The target was a LytTR family transcriptional regulator from the Chryseobacterium group.

Target sequence: MINHEDIKLNLDEIFRINTMKDYIIIYTVTRKLIVHQTMKSIMEKINLENFIRVHNSHIISLNHLQSVGKNSIVVANERIPVSEKYKAFLTEFIDRFK

Starting nanobody, numbered sequentially along the chain: QVQLVESGGGLVQSGDSLRLSCTASGRNISSFWMGWYRQAPGKRRELVADIDTASRIAYADSVKGRFTISRDNTKDTVYLQMNSLKPEDTAVYYCNARDLLEATEYWGKGTQVTVSS

Computed backbone of the complex, before any changes:
Amino acid sequence: MINHEDIKLNLDEIFRINTMKDYIIIYTVTRKLIVHQTMKSIMEKINLENFIRVHNSHIISLNHLQSVGKNSIVVANERIPVSEKYKAFLTEFIDRFK
Amino acid sequence: QVQLVESGGGLVQSGDSLRLSCTASGRNISSFWMGWYRQAPGKRRELVADIDTASRIAYADSVKGRFTISRDNTKDTVYLQMNSLKPEDTAVYYCNARDLLEATEYWGKGTQVTVSS
């Protein structure tokens, strides 16, 4: 659970976190939050137990992962690109369930 | 920087049990896909067991029913309970951690397990 200003946020609602220079963007099923903190700072305050990086600026929730394609994934009805750097890592993780 | 330290190896008799521990330092393991690998002399390193961030587990066929992997995120530690040990389990056992958030991989230095008949 994340406190940001006057809002409590359930970690299970988060499906994607984007990193920006001085901000992160937290996407939940109901809203989009812009937080003036770095990913390192957030990771010191919360545990992102079931998330995986798919892009230099994107991590996604494995709990909300719907499909994995060749160069993209679908998370909470959004198609998100998977950069070449992270494809092998993601593929190996997904393949252990086959 | 993450460091993995294994412990619990040793010399035991066939049929004995051992419990291996692997403790991470530098970061907590909540985003880590953790595993145990082993390498016997003259053989390739092979997966023994792994446990992901949601505690989903896979075992090598050769250890199913005898070995149990578990994790305790509050102690940043993963365990391998090895029961009914056989001489063919003799190997160096390595802890592996794959950080899903940074897409990085870490290896421990290994701990020797020797099972005599």

All structures and binding outcomes here are computed predictions, and none was checked by experiment.

The first trial paired two mutations in the binder's CDR2, Arg56Met and Ala58Asn. Arg56 lay against the target's Phe97 and made a backbone hydrogen bond to its Arg96, although this put like charges close together. Ala58 only grazed Arg96. With the starting design as the baseline, the pair sharply lowered predicted affinity. The variant could not be placed reliably on the target, so there were no new contacts to read, and neither mutation could be blamed alone. The starting design remained the reference, the best so far and the parent of the next trial.

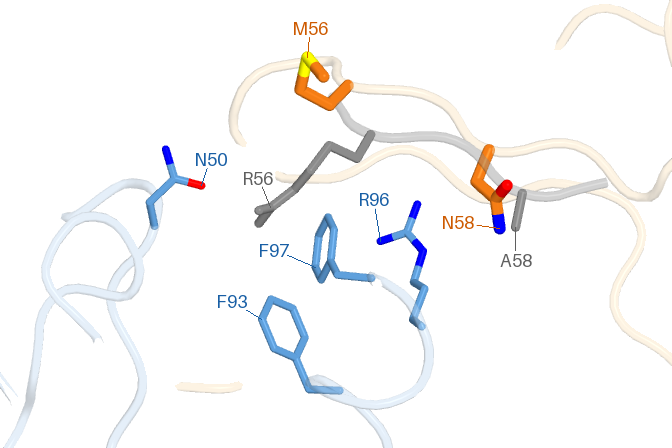
Arg56Met and Ala58Asn beside the target's Asn50, Phe93, Arg96 and Phe97, with old side chains in gray, new ones in orange and target residues in blue. Dashes in these pictures mark polar contacts in a single prediction; the text counts only contacts that most of the models share.

Next came Asp50Glu, also in CDR2, where the aspartate formed a salt bridge with the target's Arg96. Put simply, the mutation was predicted to make the binder stick far less tightly, and it was dropped. No dependable binding arrangement emerged. Glutamate keeps the negative charge but carries it one carbon farther out, so the result suggested that this salt bridge needed the right reach as well as the right charge.

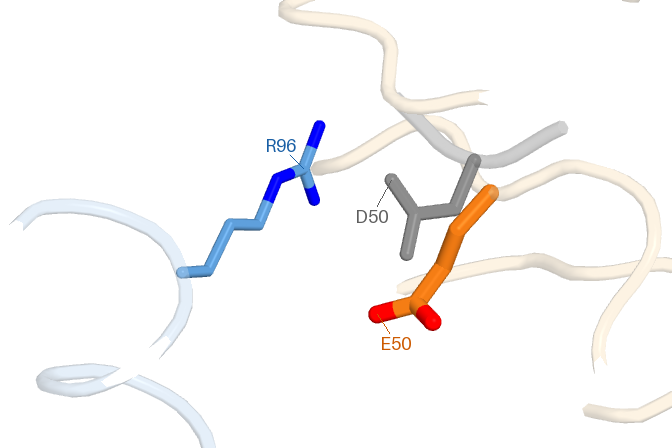
Asp50Glu with the target's Arg96.

The third trial turned to Ser30Val in CDR1. The serine made only faint contact with Asn47 and Glu49, in a loop of the target. The mutation helped predicted binding, and the variant became the reference. Valine settled against Asn47, and its branched, nonpolar side chain may have covered this edge of the interface a little more fully than serine had.

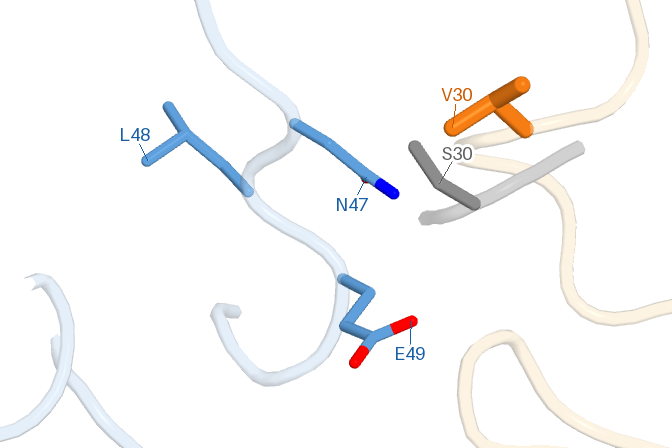
Ser30Val near the target's Asn47, Leu48 and Glu49.

Leu100Phe took the search into CDR3. Leu100 nestled against the target's Ile52, Phe89 and Phe93, while its backbone hydrogen-bonded to the backbone of Arg53, on a target strand. The variant's modelled grip loosened greatly, and the leucine stayed. With no trustworthy structure of the complex, the cause could only be inferred. Phenylalanine is hydrophobic too, but its broad, rigid ring may have been the wrong shape for the space between that strand and the target's own aromatic rings.

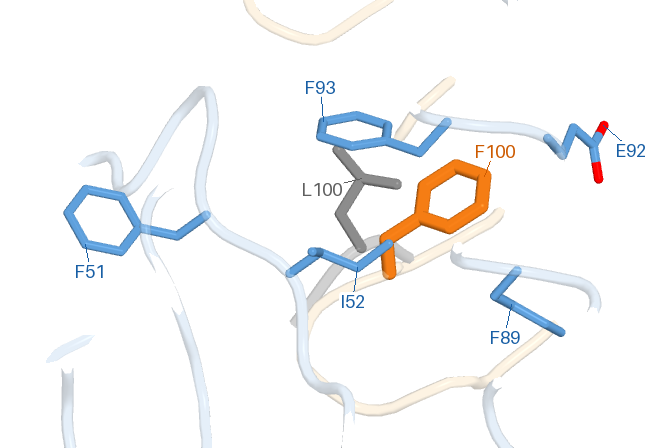
Leu100Phe among the target's Phe51, Ile52, Phe89, Glu92 and Phe93.

Leu100Tyr replaced the same leucine, with its hydrophobic neighbors and its backbone bond to the target's Arg53. Measured against the reference, predicted affinity fell steeply, and the mutation was discarded. Again the binder found no convincing position. Tyrosine brings a similar ring plus a hydroxyl that is costly to bury, which strengthened the suspicion that aromatics did not suit this spot.

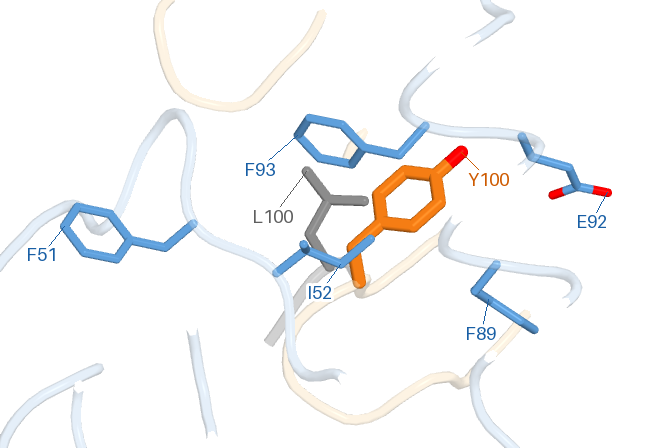
Leu100Tyr among the target's Phe51, Ile52, Phe89, Glu92 and Phe93.

Back in CDR2, Ala58Glu put an acid in place of the alanine that just brushed the target's Arg96. This binder was expected to stick less tightly, so it was set aside. Glu58 leaned on Arg96 without forming a salt bridge. The binder's Asp50 lost its close packing with that arginine, and the hydrogen bond to the target's Asn50 passed from the binder's Arg56 to its Thr53. The added acid may have disturbed an existing pairing without supplying one of its own.

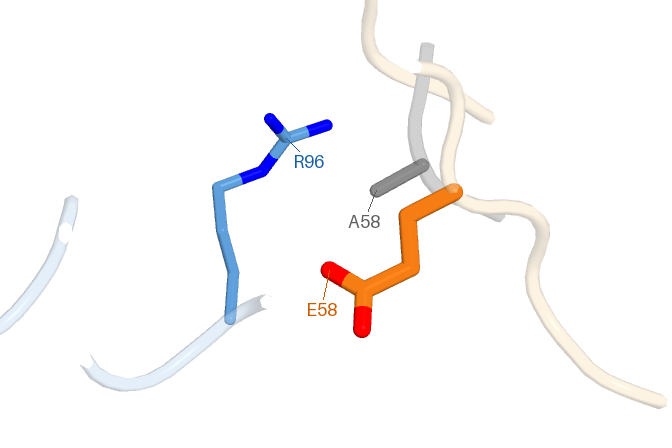
Ala58Glu with the target's Arg96.

The seventh trial was Asp52Tyr. This CDR2 aspartate rested against the target's Phe93 and Arg96 and formed a salt bridge with the arginine. Predicted binding improved, and the variant took over as the reference.

Tyr52 gave up the salt bridge, but it lay against the target's Asn50, Leu62, Phe93 and Phe97 and hydrogen-bonded to the backbone of Asn50 and Phe51. Nearby, the binder's Trp33 reached Phe97 and its Leu47 reached Arg96, while Arg56 gained contact with Phe93 and lost its backbone bond to Arg96. Tyrosine probably suited a largely hydrophobic patch with polar backbone at its rim, offering a ring to one and a hydroxyl to the other. The binder's Asp50 was still there to pair with Arg96.

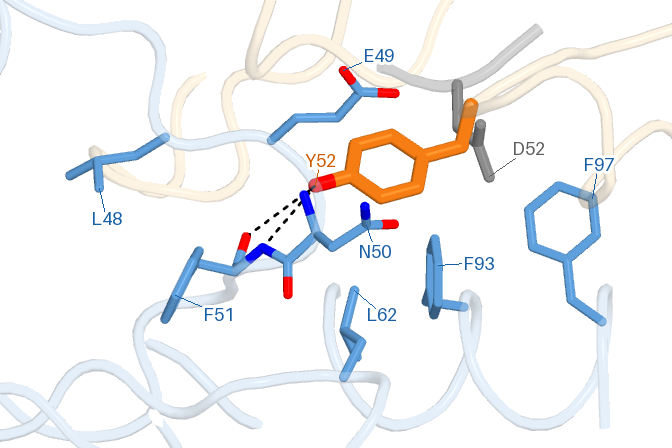
Asp52Tyr with target residues including Asn50, Phe51, Leu62, Phe93 and Phe97.

Val30Thr and Leu100Gln were then tried together. Val30 sat against the target's Asn47 and Glu49, while Leu100 contacted Ile52 and Phe93 and kept its backbone bond to Arg53. The variant's computed hold on the target slackened, and neither mutation was kept.

Thr30 only skimmed the target's Leu48. Gln100 touched Ile52 and Phe89 and hydrogen-bonded to the Arg53 backbone, but no longer met Phe93. Some contacts appeared elsewhere, yet the binder's Tyr52 came away from the target's Asn50, and Leu101 from Phe51. A polar amide in a greasy site was a plausible cause, although the trial could not separate the two mutations.

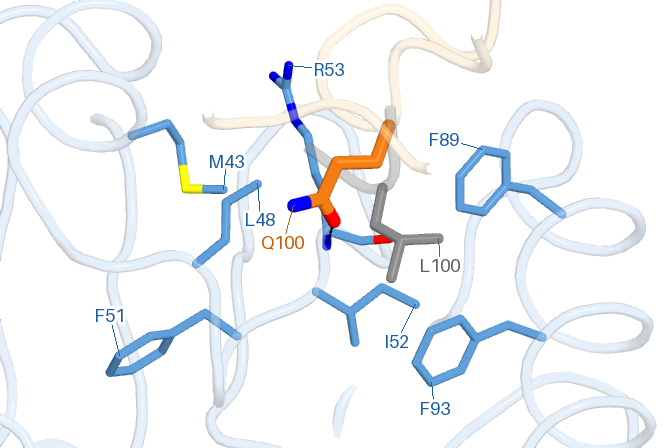
Leu100Gln with target residues including Ile52, Arg53, Phe89 and Phe93.

Ala58Asn was next tested alone, at a point when the alanine lay directly against the target's Arg96. Relative to the reference, predicted affinity stayed about level, and alanine was retained. Asn58 also lay against Arg96, while the binder's Leu47 lost touch with that arginine and Arg56 with Phe93. A modest, neutral side chain seemed tolerable here, at least with Tyr52 present.

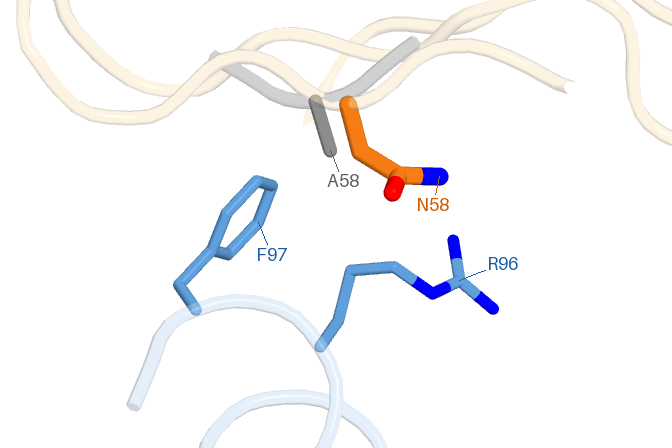
Ala58Asn beside the target's Arg96 and Phe97.

The tenth trial combined Arg56Met in CDR2 with Glu102Asp in CDR3. Arg56 now hydrogen-bonded to the target's Asn50 and contacted Phe93 and Phe97, whereas Glu102 made only glancing contact with Met43. In short, the pair was predicted to make the binder stick more tightly, and both mutations entered the reference.

Met56 kept the contact with Phe97, and Asp102 lightly brushed the target's Arg53 and Tyr86. The binder's Asn28 gained a hydrogen bond to the target's Asn47 and Trp33 reached Phe89, while Leu47 left Arg96. Methionine may have offered Phe97 a nonpolar partner without a positive charge near Arg96, but neither mutation could be credited alone. Both Arg56Met and Ala58Asn had now proved acceptable in other settings, so the first trial's result seemed to depend on their combination or on the surrounding sequence.

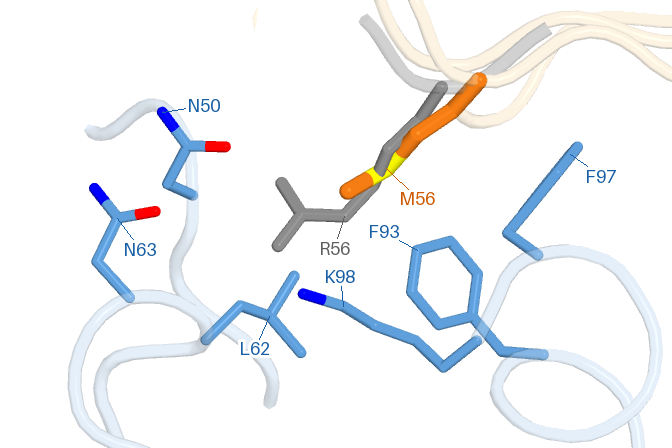
Arg56Met with target residues including Asn50, Leu62, Phe93 and Phe97.

Arg98Thr changed a CDR3 arginine that lay along the target's Phe89 and formed a salt bridge with Glu92, while also sitting near the like-charged Arg96. The mutation hurt predicted binding and was not carried forward. Thr98 still touched Phe89, but the salt bridge was gone. That pairing was apparently worth more than any relief from repulsion by Arg96.

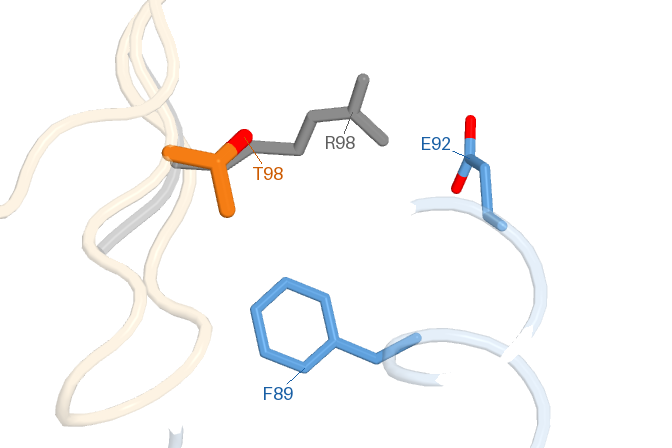
Arg98Thr with the target's Phe89 and Glu92.

Val30Ser restored the original CDR1 residue in place of the valine resting on the target's Asn47 and Glu49. The modelled grip neither tightened nor loosened appreciably, and valine stayed. This time serine did make proper contact with Asn47. Valine's earlier advantage thus seemed to depend on context, perhaps fading once other mutations had helped seat the binder.

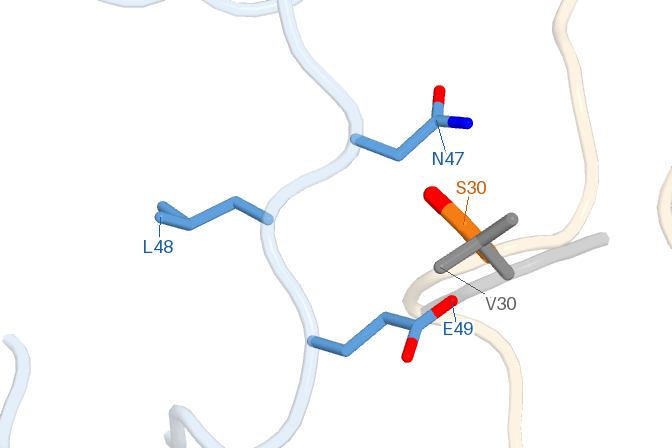
Val30Ser near the target's Asn47, Leu48 and Glu49.

Trp33Leu, also in CDR1, replaced a tryptophan that spread across the target's helical residues Phe89, Glu92, Phe93, Arg96 and Phe97. Compared with the reference, predicted affinity held roughly at baseline, and the tryptophan was kept. Leu33 touched only Phe89 and Phe97. The binder's Met56 picked up Phe93, and Ala103 lost Phe89. A smaller hydrophobic residue was apparently enough, possibly because the methionine covered some of the vacated surface.

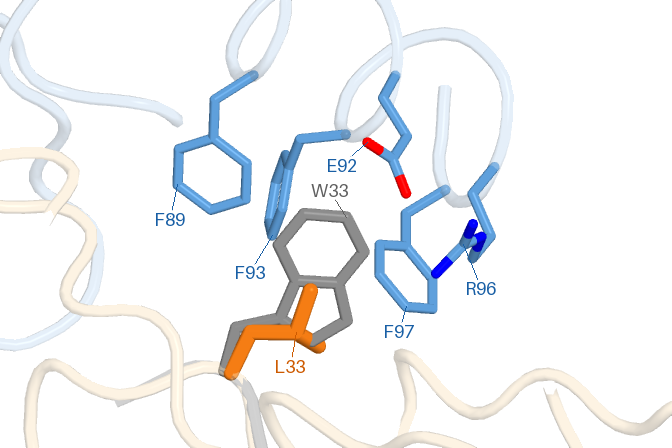
Trp33Leu against the target's Phe89, Glu92, Phe93, Arg96 and Phe97.

Ser31Met in CDR1 and Ala58Phe in CDR2 came as a pair. Ser31 scarcely reached the target's Leu48, and Ala58 sat against Arg96. The resulting binder was predicted to stick much less tightly, and both mutations were rejected. Met31 contacted the target's Met43 and Leu48, and Phe58 still lay on Arg96, so the contacts did not explain the loss. Either larger side chain might have crowded the interface.

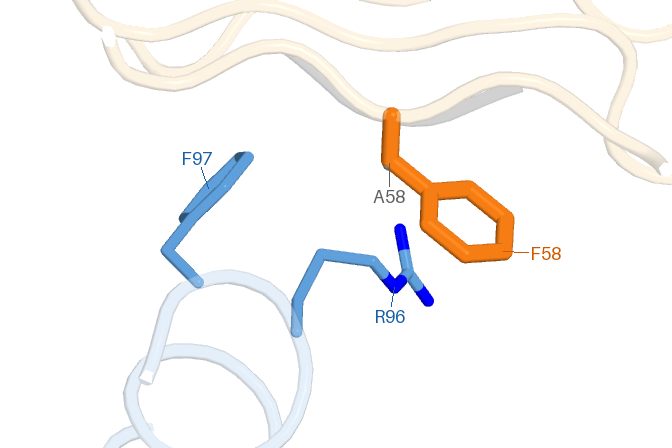
Ala58Phe beside the target's Arg96 and Phe97.

Next was Ile51Val, at a CDR2 residue in only marginal contact with the target's Phe97. It made no real difference to predicted binding, and the reference stood. Valine grazed Phe97 in the same way, suggesting that the target had little use for isoleucine's extra carbon.

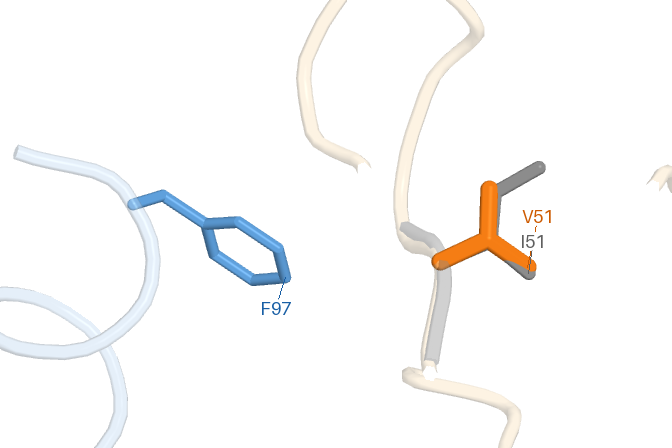
Ile51Val with the target's Phe97.

Ile57Val made the same swap farther along CDR2, where the isoleucine also just skimmed the target's Phe97. The computed grip stayed much as it was, and isoleucine was retained. Val57 kept the faint contact, as might be expected of a conservative change at the fringe of an interface.

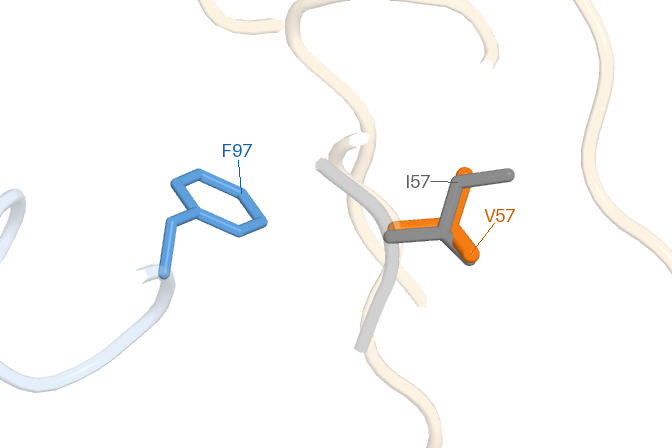
Ile57Val with the target's Phe97.

Leu100Phe was tried again, now with Tyr52, Met56 and Asp102 in the binder. The leucine still sat among the target's Ile52, Phe89 and Phe93, with its backbone bonded to Arg53. Against the reference, the mutation greatly lowered predicted affinity and was discarded.

This time the contacts could be read, and Phe100 kept all of the leucine's partners. The binder's Trp33 lost the target's Phe89 and Leu101 lost Phe51, while Tyr52 gained a hydrogen bond to the Phe51 backbone, Met56 reached Phe93 and Ala103 reached Lys85. Those exchanges did not by themselves account for so large a drop, but the ring may have fitted only by displacing its neighbors.

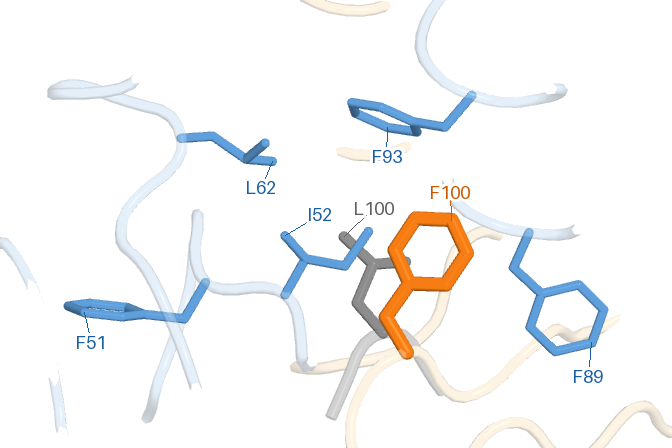
Leu100Phe among the target's Phe51, Ile52, Leu62, Phe89 and Phe93.

The best design overall was the one from the tenth trial, carrying Ser30Val, Asp52Tyr, Arg56Met and Glu102Asp. Its interface was modelled with confidence, and its predicted binding was far better than that of the starting nanobody.

Final sequence: QVQLVESGGGLVQSGDSLRLSCTASGRNIVSFWMGWYRQAPGKRRELVADIYTASMIAYADSVKGRFTISRDNTKDTVYLQMNSLKPEDTAVYYCNARDLLDATEYWGKGTQVTVSS

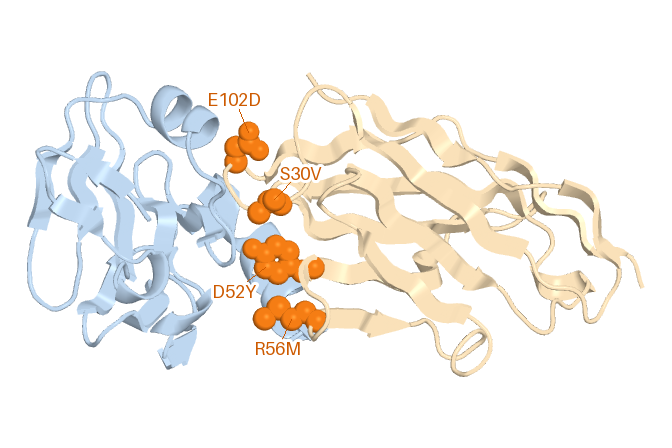
The whole final complex, with the target in pale blue, the binder in pale orange and the side chains that differ from the start as orange spheres.

For this target, the predictions favored a well-fitted hydrophobic center. Binder position 100 did best as leucine, set against the target's Ile52, Phe89 and Phe93, with its backbone bonded to Arg53. Beside it, Leu101 covered Met43, Leu48, Phe51 and Ile59, and Ala103 met Tyr86 and Phe89, although neither was varied. Position 52 favored tyrosine over aspartate, with a ring for the target's Phe93 and Phe97 and a hydroxyl for the Asn50 backbone. Position 33 accepted tryptophan or leucine, and methionine at 56, adopted together with Asp102, lay against Phe97.

Around that center, the predictions favored keeping the salt bridges from the binder's Asp50 to the target's Arg96 and from the binder's Arg98 to the target's Glu92. They argued against aromatics at position 100, glutamate at 50 or 58, and shortening Arg98 to threonine. Glutamine at 100 and bulky residues at 31 and 58 were also suspect, though tested only in pairs. Binder positions 30, 51 and 57 had room for small changes, provided the hydrophobic center and its flanking charges stayed in place.